Side-chain changes in a minibinder for a putative polysaccharide deacetylase

The starting design was a 63-residue, three-helix minibinder, modelled against helices and loops of a putative polysaccharide deacetylase. The structures and outcomes here all come from computation, and nothing was measured.

Target sequence: MISSFATGMYVGLGAAAAAGLAAGGFFYASLWPGSRIFGEALTAPARPGELALTFDDGPNATWTPRLLDALAHHDVRATFFLLGSRAEAEPDLVRRIAAGGHSIGNHSWSHPNLARTRAHRIREELARTKTALEQITGKPVRFFRPPFGARRPAVFRIARALGLEPVMLNAMTSDWRDPSTARIADNLAKKIDRLHKRGLAANIVLHDGGHDDPNANREPSVMAAEMLIQQYKSTHCFVTLDAWV

Starting binder: MSRRERAAIRKYARLLARLERVEARGGSEAERDRADNLMAEFQNELKKNPDDPVAKRFAALGF

Here is the predicted structure of the unmutated complex.
């Protein structure tokens, strides 16, 4: 629902959005993935034919290993936005993600809606996760994606103050609740093709974990990622988000 | 979108705007606590009827 709504519209309210906080406009700006009203975020550059596969809510002991196997089989690198609480529980998986040449981003510690969260708690969530991920991998963590896509100006300001580049997306579906691998892949492929015609790279979001259920079935998402790789590998280039900064 | 859903979205937006304003101007702890308490009241209202369509919409946002 939110993903379908998010992909179809941008609202450019400029200075009026920063000053005027009408109920509908603020809600749109806070939750719509393409909205830039509350600050710039990395979405995707004008590089048609480049695809970034990105995965939220991992690591997951069941599905992240299968995803890593599929990525390695196809010689594709991706970007993983990890939850600090899950990374702390699965440090060897986090090391495996890094060793595979994938990029790692910060998805907060506990996946709260950061837009409704006080500034000091936003800072705690992001800083704790940044520290944990950097201690596990020995590498800097430079990207942040807000849980639920939910943000307000303070969320992006605090992320940048911690050395985290805010990242949004431009190709998404409700993969976490769709049992059909084929439907997930087809929905994303339509967005990818539309973005290509518009001269844009695709920032694709799937989920290899479940923020509210560590036993969530992510087989459809993992299999859809592999289907997308098979479909686009000969005509597109799969990159990590590092290629866009 | 229903009238009830629009009203809930407006209330949420006002609560977010309140929190942002208090933090941007360096408001007192009492002002910050009031913003938090109003948001908590909104969440508690949603939790009273979790099967309500409005509550389900906000549950997808982490409420």

The binder's first helix laid I9, Y12 and A13 against a hydrophobic patch around target F26 and F27, while its E20 and E23 formed salt bridges with target R152. The second helix faced target R116 and R118, and L61 in the third made a backbone hydrogen bond to target N113. Each mutant was built on the best design so far, the baseline, and compared with it.

M39I changed a second-helix methionine that rested against target R116. The substitution greatly boosted predicted affinity and entered the baseline. Isoleucine kept that contact, but the binder shifted, its L19 trading target R116 for R118 and its R10 leaving target A23. A shorter, less flexible side chain may have given R116 a firmer surface to lie on.

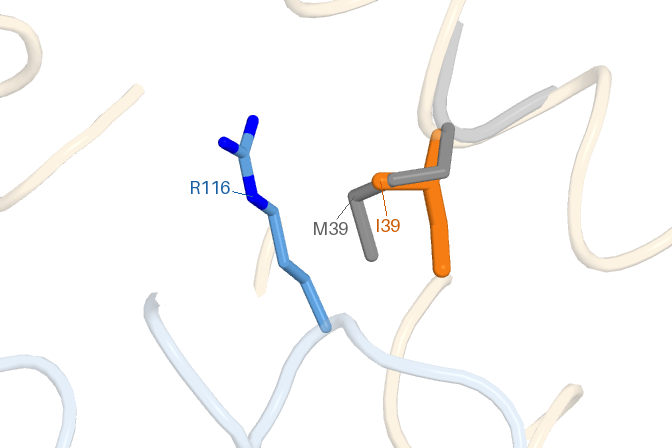
M39I beside target R116, with the old side chain in gray, the new one in orange and the target in blue. In every panel, a dashed line is a polar contact in that particular model; a bond that most other predictions lack is treated as absent in the text.

E23Q altered a first-helix glutamate that touched target R118 and A119, hydrogen-bonded to the A119 backbone and paired with R152. The modelled interaction lost much of its strength against the baseline. The mutant could not be placed reliably on the target. Glutamine has nearly the same shape but is neutral, so the charge was probably what mattered.

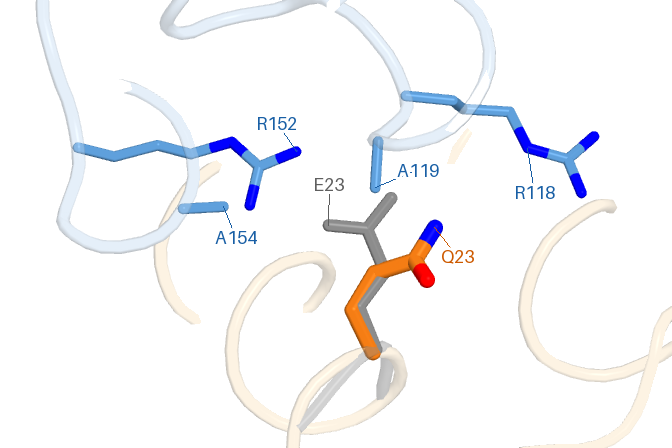
E23Q overlaid on the baseline pose, with target R118, A119 and R152.

Q43L replaced a second-helix glutamine that hydrogen-bonded to target R116. Its predicted affinity trailed far behind the baseline's. Leucine still lay against R116, but the binder sat in a different pose. The hydrogen bond, which leucine's side chain cannot make, likely helped set the orientation.

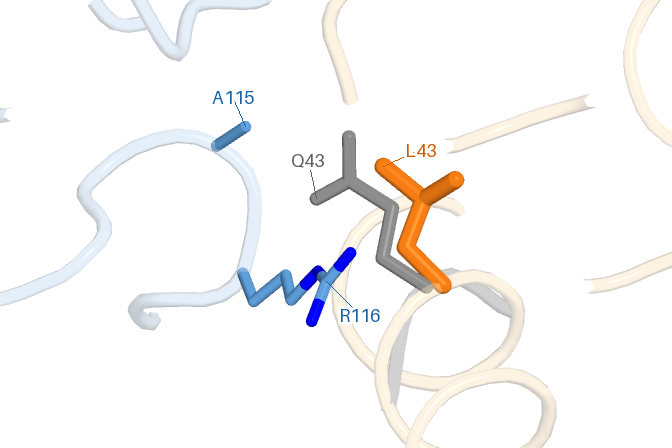
Q43L in the mutant's pose, with target A115 and R116.

R57I changed a third-helix arginine that had no consistent contact with the target. Carrying it, the binder was predicted to bind far worse than the baseline. No dependable pose emerged, and direct contacts do not explain the loss.

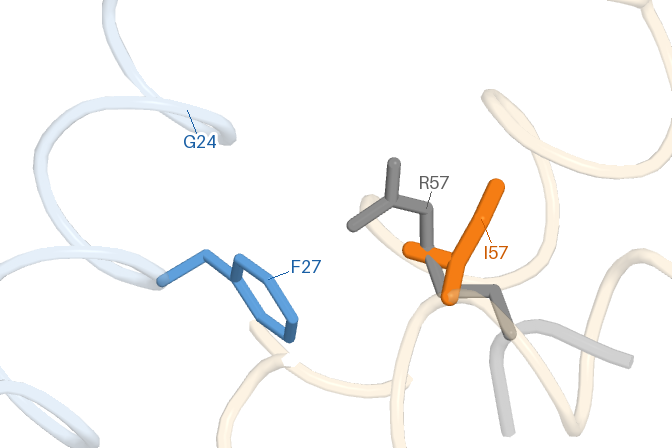
R57I shown with target G24 and F27.

L16Y put tyrosine in place of a first-helix leucine nestled against target A115 and R116. The substitution severely compromised computed affinity. The binder's placement became uncertain, perhaps because a long ring with a polar tip did not fit the space leucine had filled.

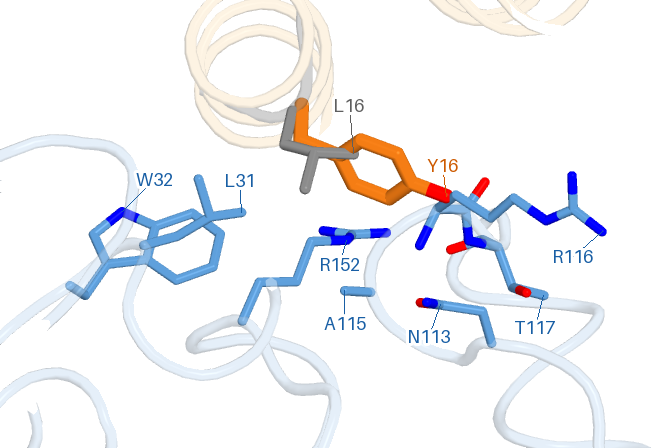
L16Y overlaid on the baseline pose, with target residues including A115 and R116.

L19Y made the same exchange one turn along, where leucine touched target R118 and R152. The predicted interaction was far weaker than the baseline's, with no clear binding arrangement. The larger ring may have crowded two arginines that the binder also used for salt bridges.

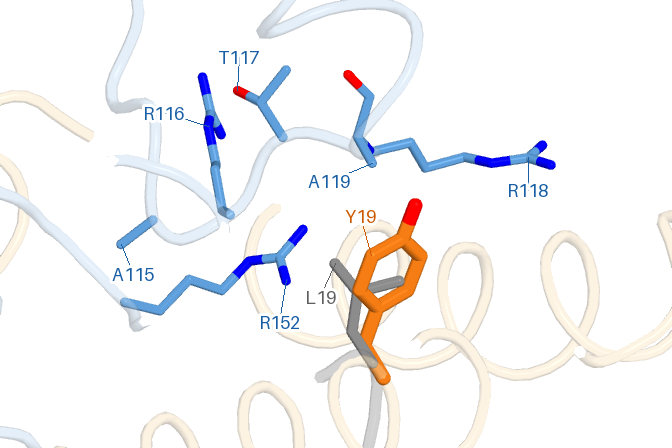
L19Y overlaid on the baseline pose, with target residues including R118 and R152.

I9N swapped a first-helix isoleucine lying against target F27 for asparagine. The expected affinity fell far short of the baseline's, and the pose was left in doubt. A polar amide is plausibly a poor partner for a hydrophobic ring, and asparagine also tends to weaken helices.

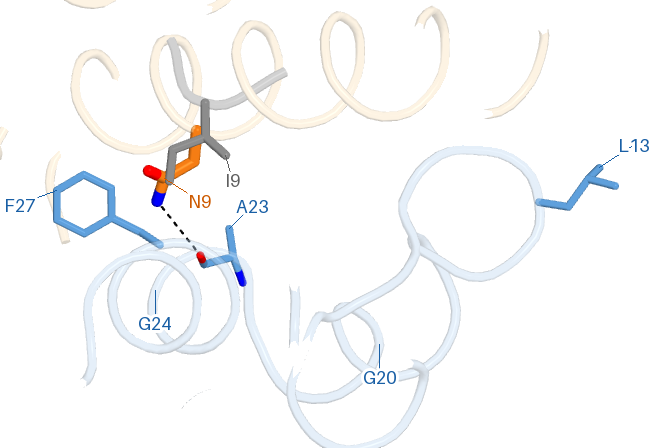
I9N shown with target A23, G24 and F27.

L19I exchanged the leucine touching target R118 and R152 for its isomer. With it, the binder was predicted to bind much worse than the baseline. It adopted a different pose, with isoleucine against target P153. Together with L19Y, this suggested that the site depends on leucine's particular shape as well as its hydrophobicity.

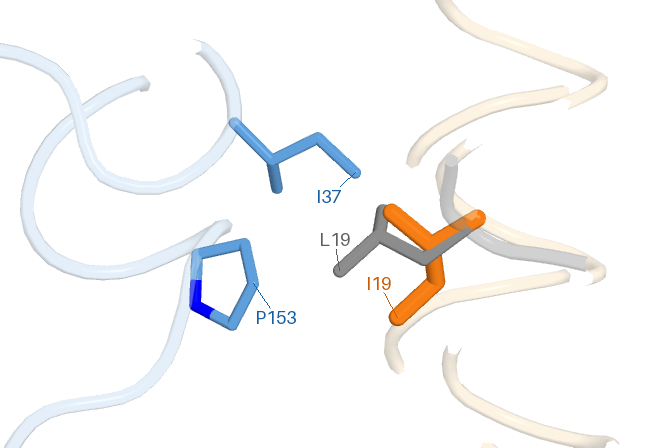
L19I in the mutant's pose, with target I37 and P153.

R57A trimmed the third-helix arginine, which lacked a regular target partner, to alanine. This sharply reduced predicted affinity and left no trustworthy pose. Since isoleucine had fared similarly, the arginine may support the binder's own fold or charge balance, though the contacts offer no answer.

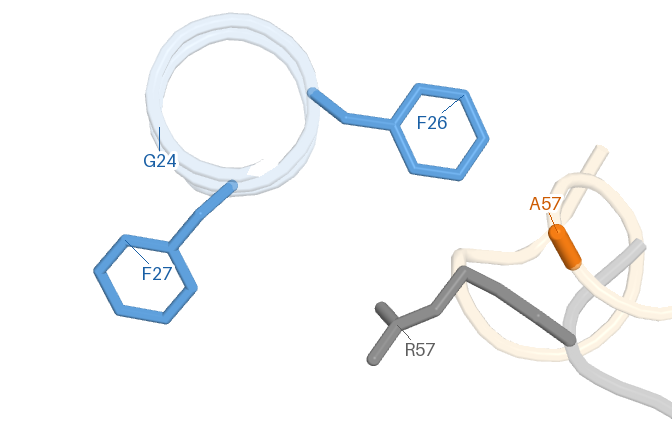
R57A shown with target G24, F26 and F27.

Y12Q replaced a first-helix tyrosine that, in the baseline, only grazed target N113 and R116. The modelled interaction weakened greatly, and the binder had no well-defined position. Such light contacts hardly account for this, although the ring might have helped hold the binder's helices together.

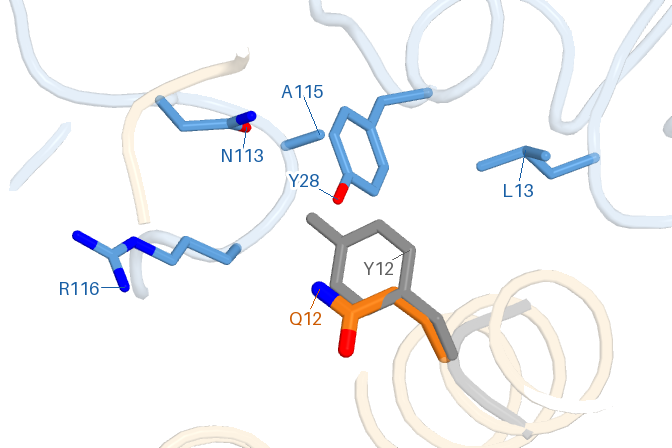
Y12Q overlaid on the baseline pose, with target residues including N113 and R116.

E20A removed a first-helix glutamate that formed salt bridges with target R152 and R157, touched P153 and hydrogen-bonded to the A154 backbone. Computed affinity dropped far below the baseline's, with no reliable pose. Alanine offers neither a charge nor a side-chain hydrogen bond, so the binder probably lost an anchor.

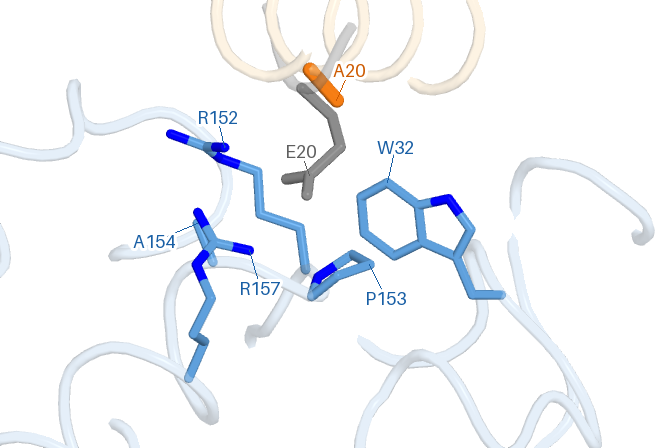
E20A overlaid on the baseline pose, with target R152, P153, A154 and R157.

F63W enlarged the binder's C-terminal residue, which lay against target N113 and R116. This mutant was predicted to bind worse than the baseline. Tryptophan settled instead on target F27, L31 and W32, the pose shifted, and binder L19 lost touch with target R118. Accommodating the larger ring may have drawn the binder away from a better fit.

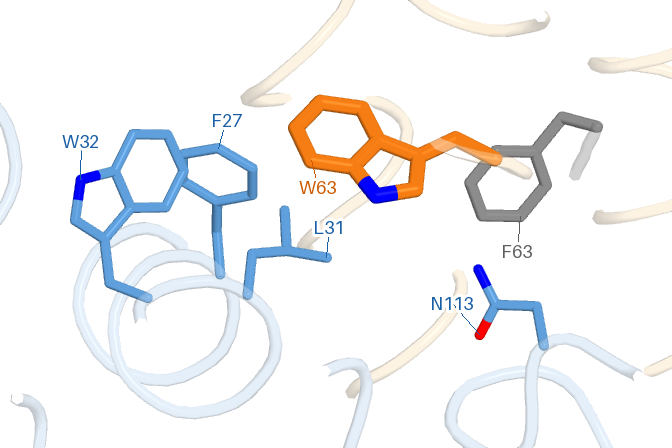
F63W in the mutant's pose, with target F27, L31, W32 and N113.

F58Y added a hydroxyl to a third-helix phenylalanine with no lasting target contact. The substitution cut predicted affinity heavily. Tyrosine found no steady partner either, but the binder moved, its L19 leaving target R118 and its E20 losing the hydrogen bond to target A154. The hydroxyl may have acted indirectly, by disturbing packing within the binder.

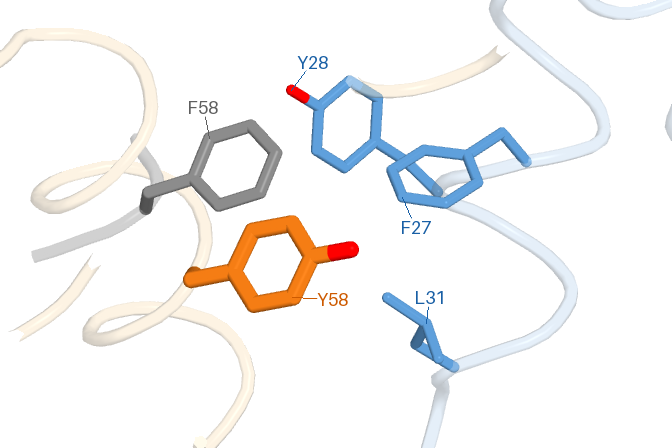
F58Y shown with target F27, Y28 and L31.

L16W placed tryptophan where leucine met target A115 and R116. The computed interaction was much weaker than the baseline's, and no convincing pose was found. As with tyrosine at this position, excess bulk was the likely cause.

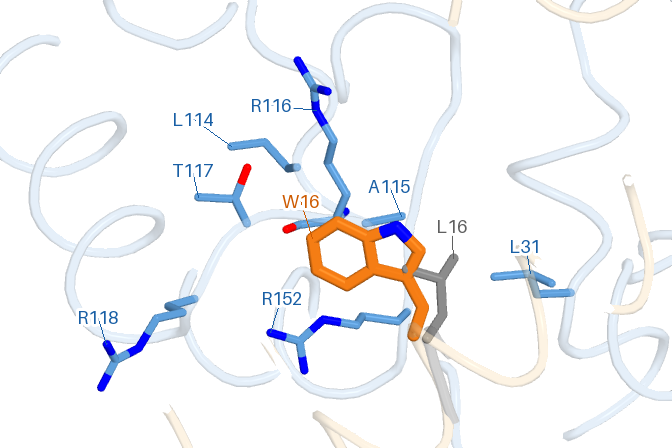
L16W overlaid on the baseline pose, with target residues including A115 and R116.

A40S added a hydroxyl to a second-helix alanine that made no regular contact with the target. Its predicted affinity exceeded the baseline's, and it was carried forward with M39I. Serine hydrogen-bonded to target R116, and in the shifted pose binder D36 gained a salt bridge to the same arginine. The small polar group probably helped hold R116 among several partners.

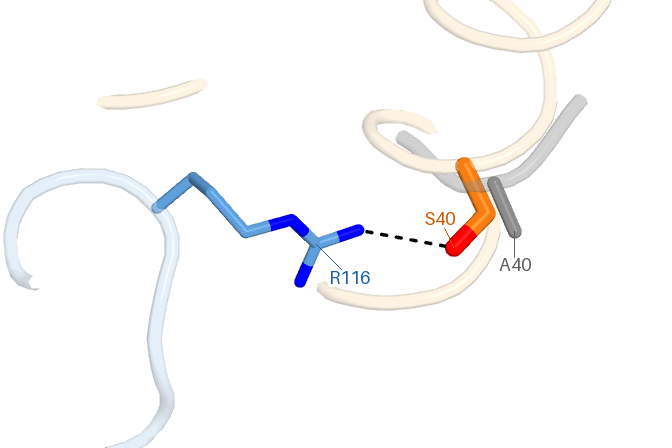
A40S shown with target R116.

F63V shrank the C-terminal phenylalanine, which in the new baseline rested on target R116. Carrying it, the binder was predicted to bind better, and the substitution was kept. The pose shifted, and valine only brushed target N113. Given the loss with tryptophan, less bulk here may have let the rest of the interface settle, though valine's own contact does not explain the gain.

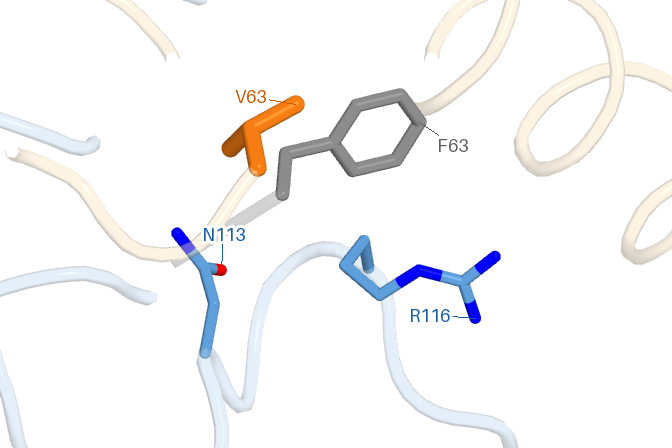
F63V shown with target N113 and R116.

The best design overall was M39I/A40S/F63V, with a confidently modelled interface and predicted binding far better than the start's.

Final binder: MSRRERAAIRKYARLLARLERVEARGGSEAERDRADNLISEFQNELKKNPDDPVAKRFAALGV

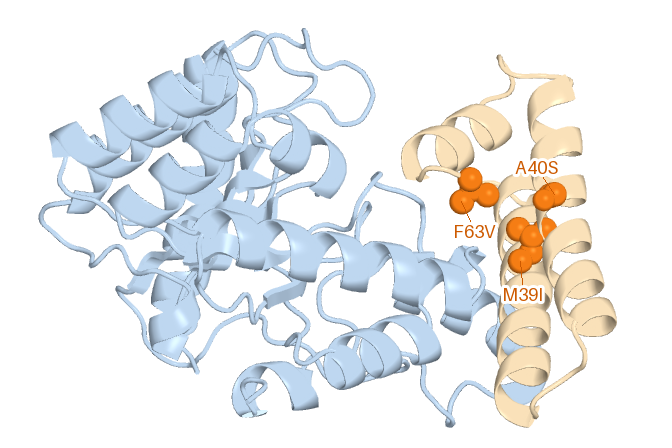
The final complex, with the target in pale blue, the binder in pale orange and the M39I/A40S/F63V side chains as orange spheres.

For this target, the predictions favored a binder that surrounds three arginines with acidic, polar and compact hydrophobic side chains. Target R152 paired with binder E20 and E23, whose carboxylates also bonded to the target backbone. Target R118 paired with binder E29 and D33. Target R116 was best served by an acid at binder position 36, hydrogen-bonding groups at 40 and 43, and the aliphatic surfaces of L16 and I39.

Elsewhere on the binder, the predictions favored leucine at 19, a hydrophobic residue at 9 and a modest side chain at 63. They also favored keeping Y12, R57 and F58, although these touched the target little or not at all in the later designs. They disfavored neutralizing E20 or E23, giving up the hydrogen bond at 43, and putting large rings at 16, 19 or 63.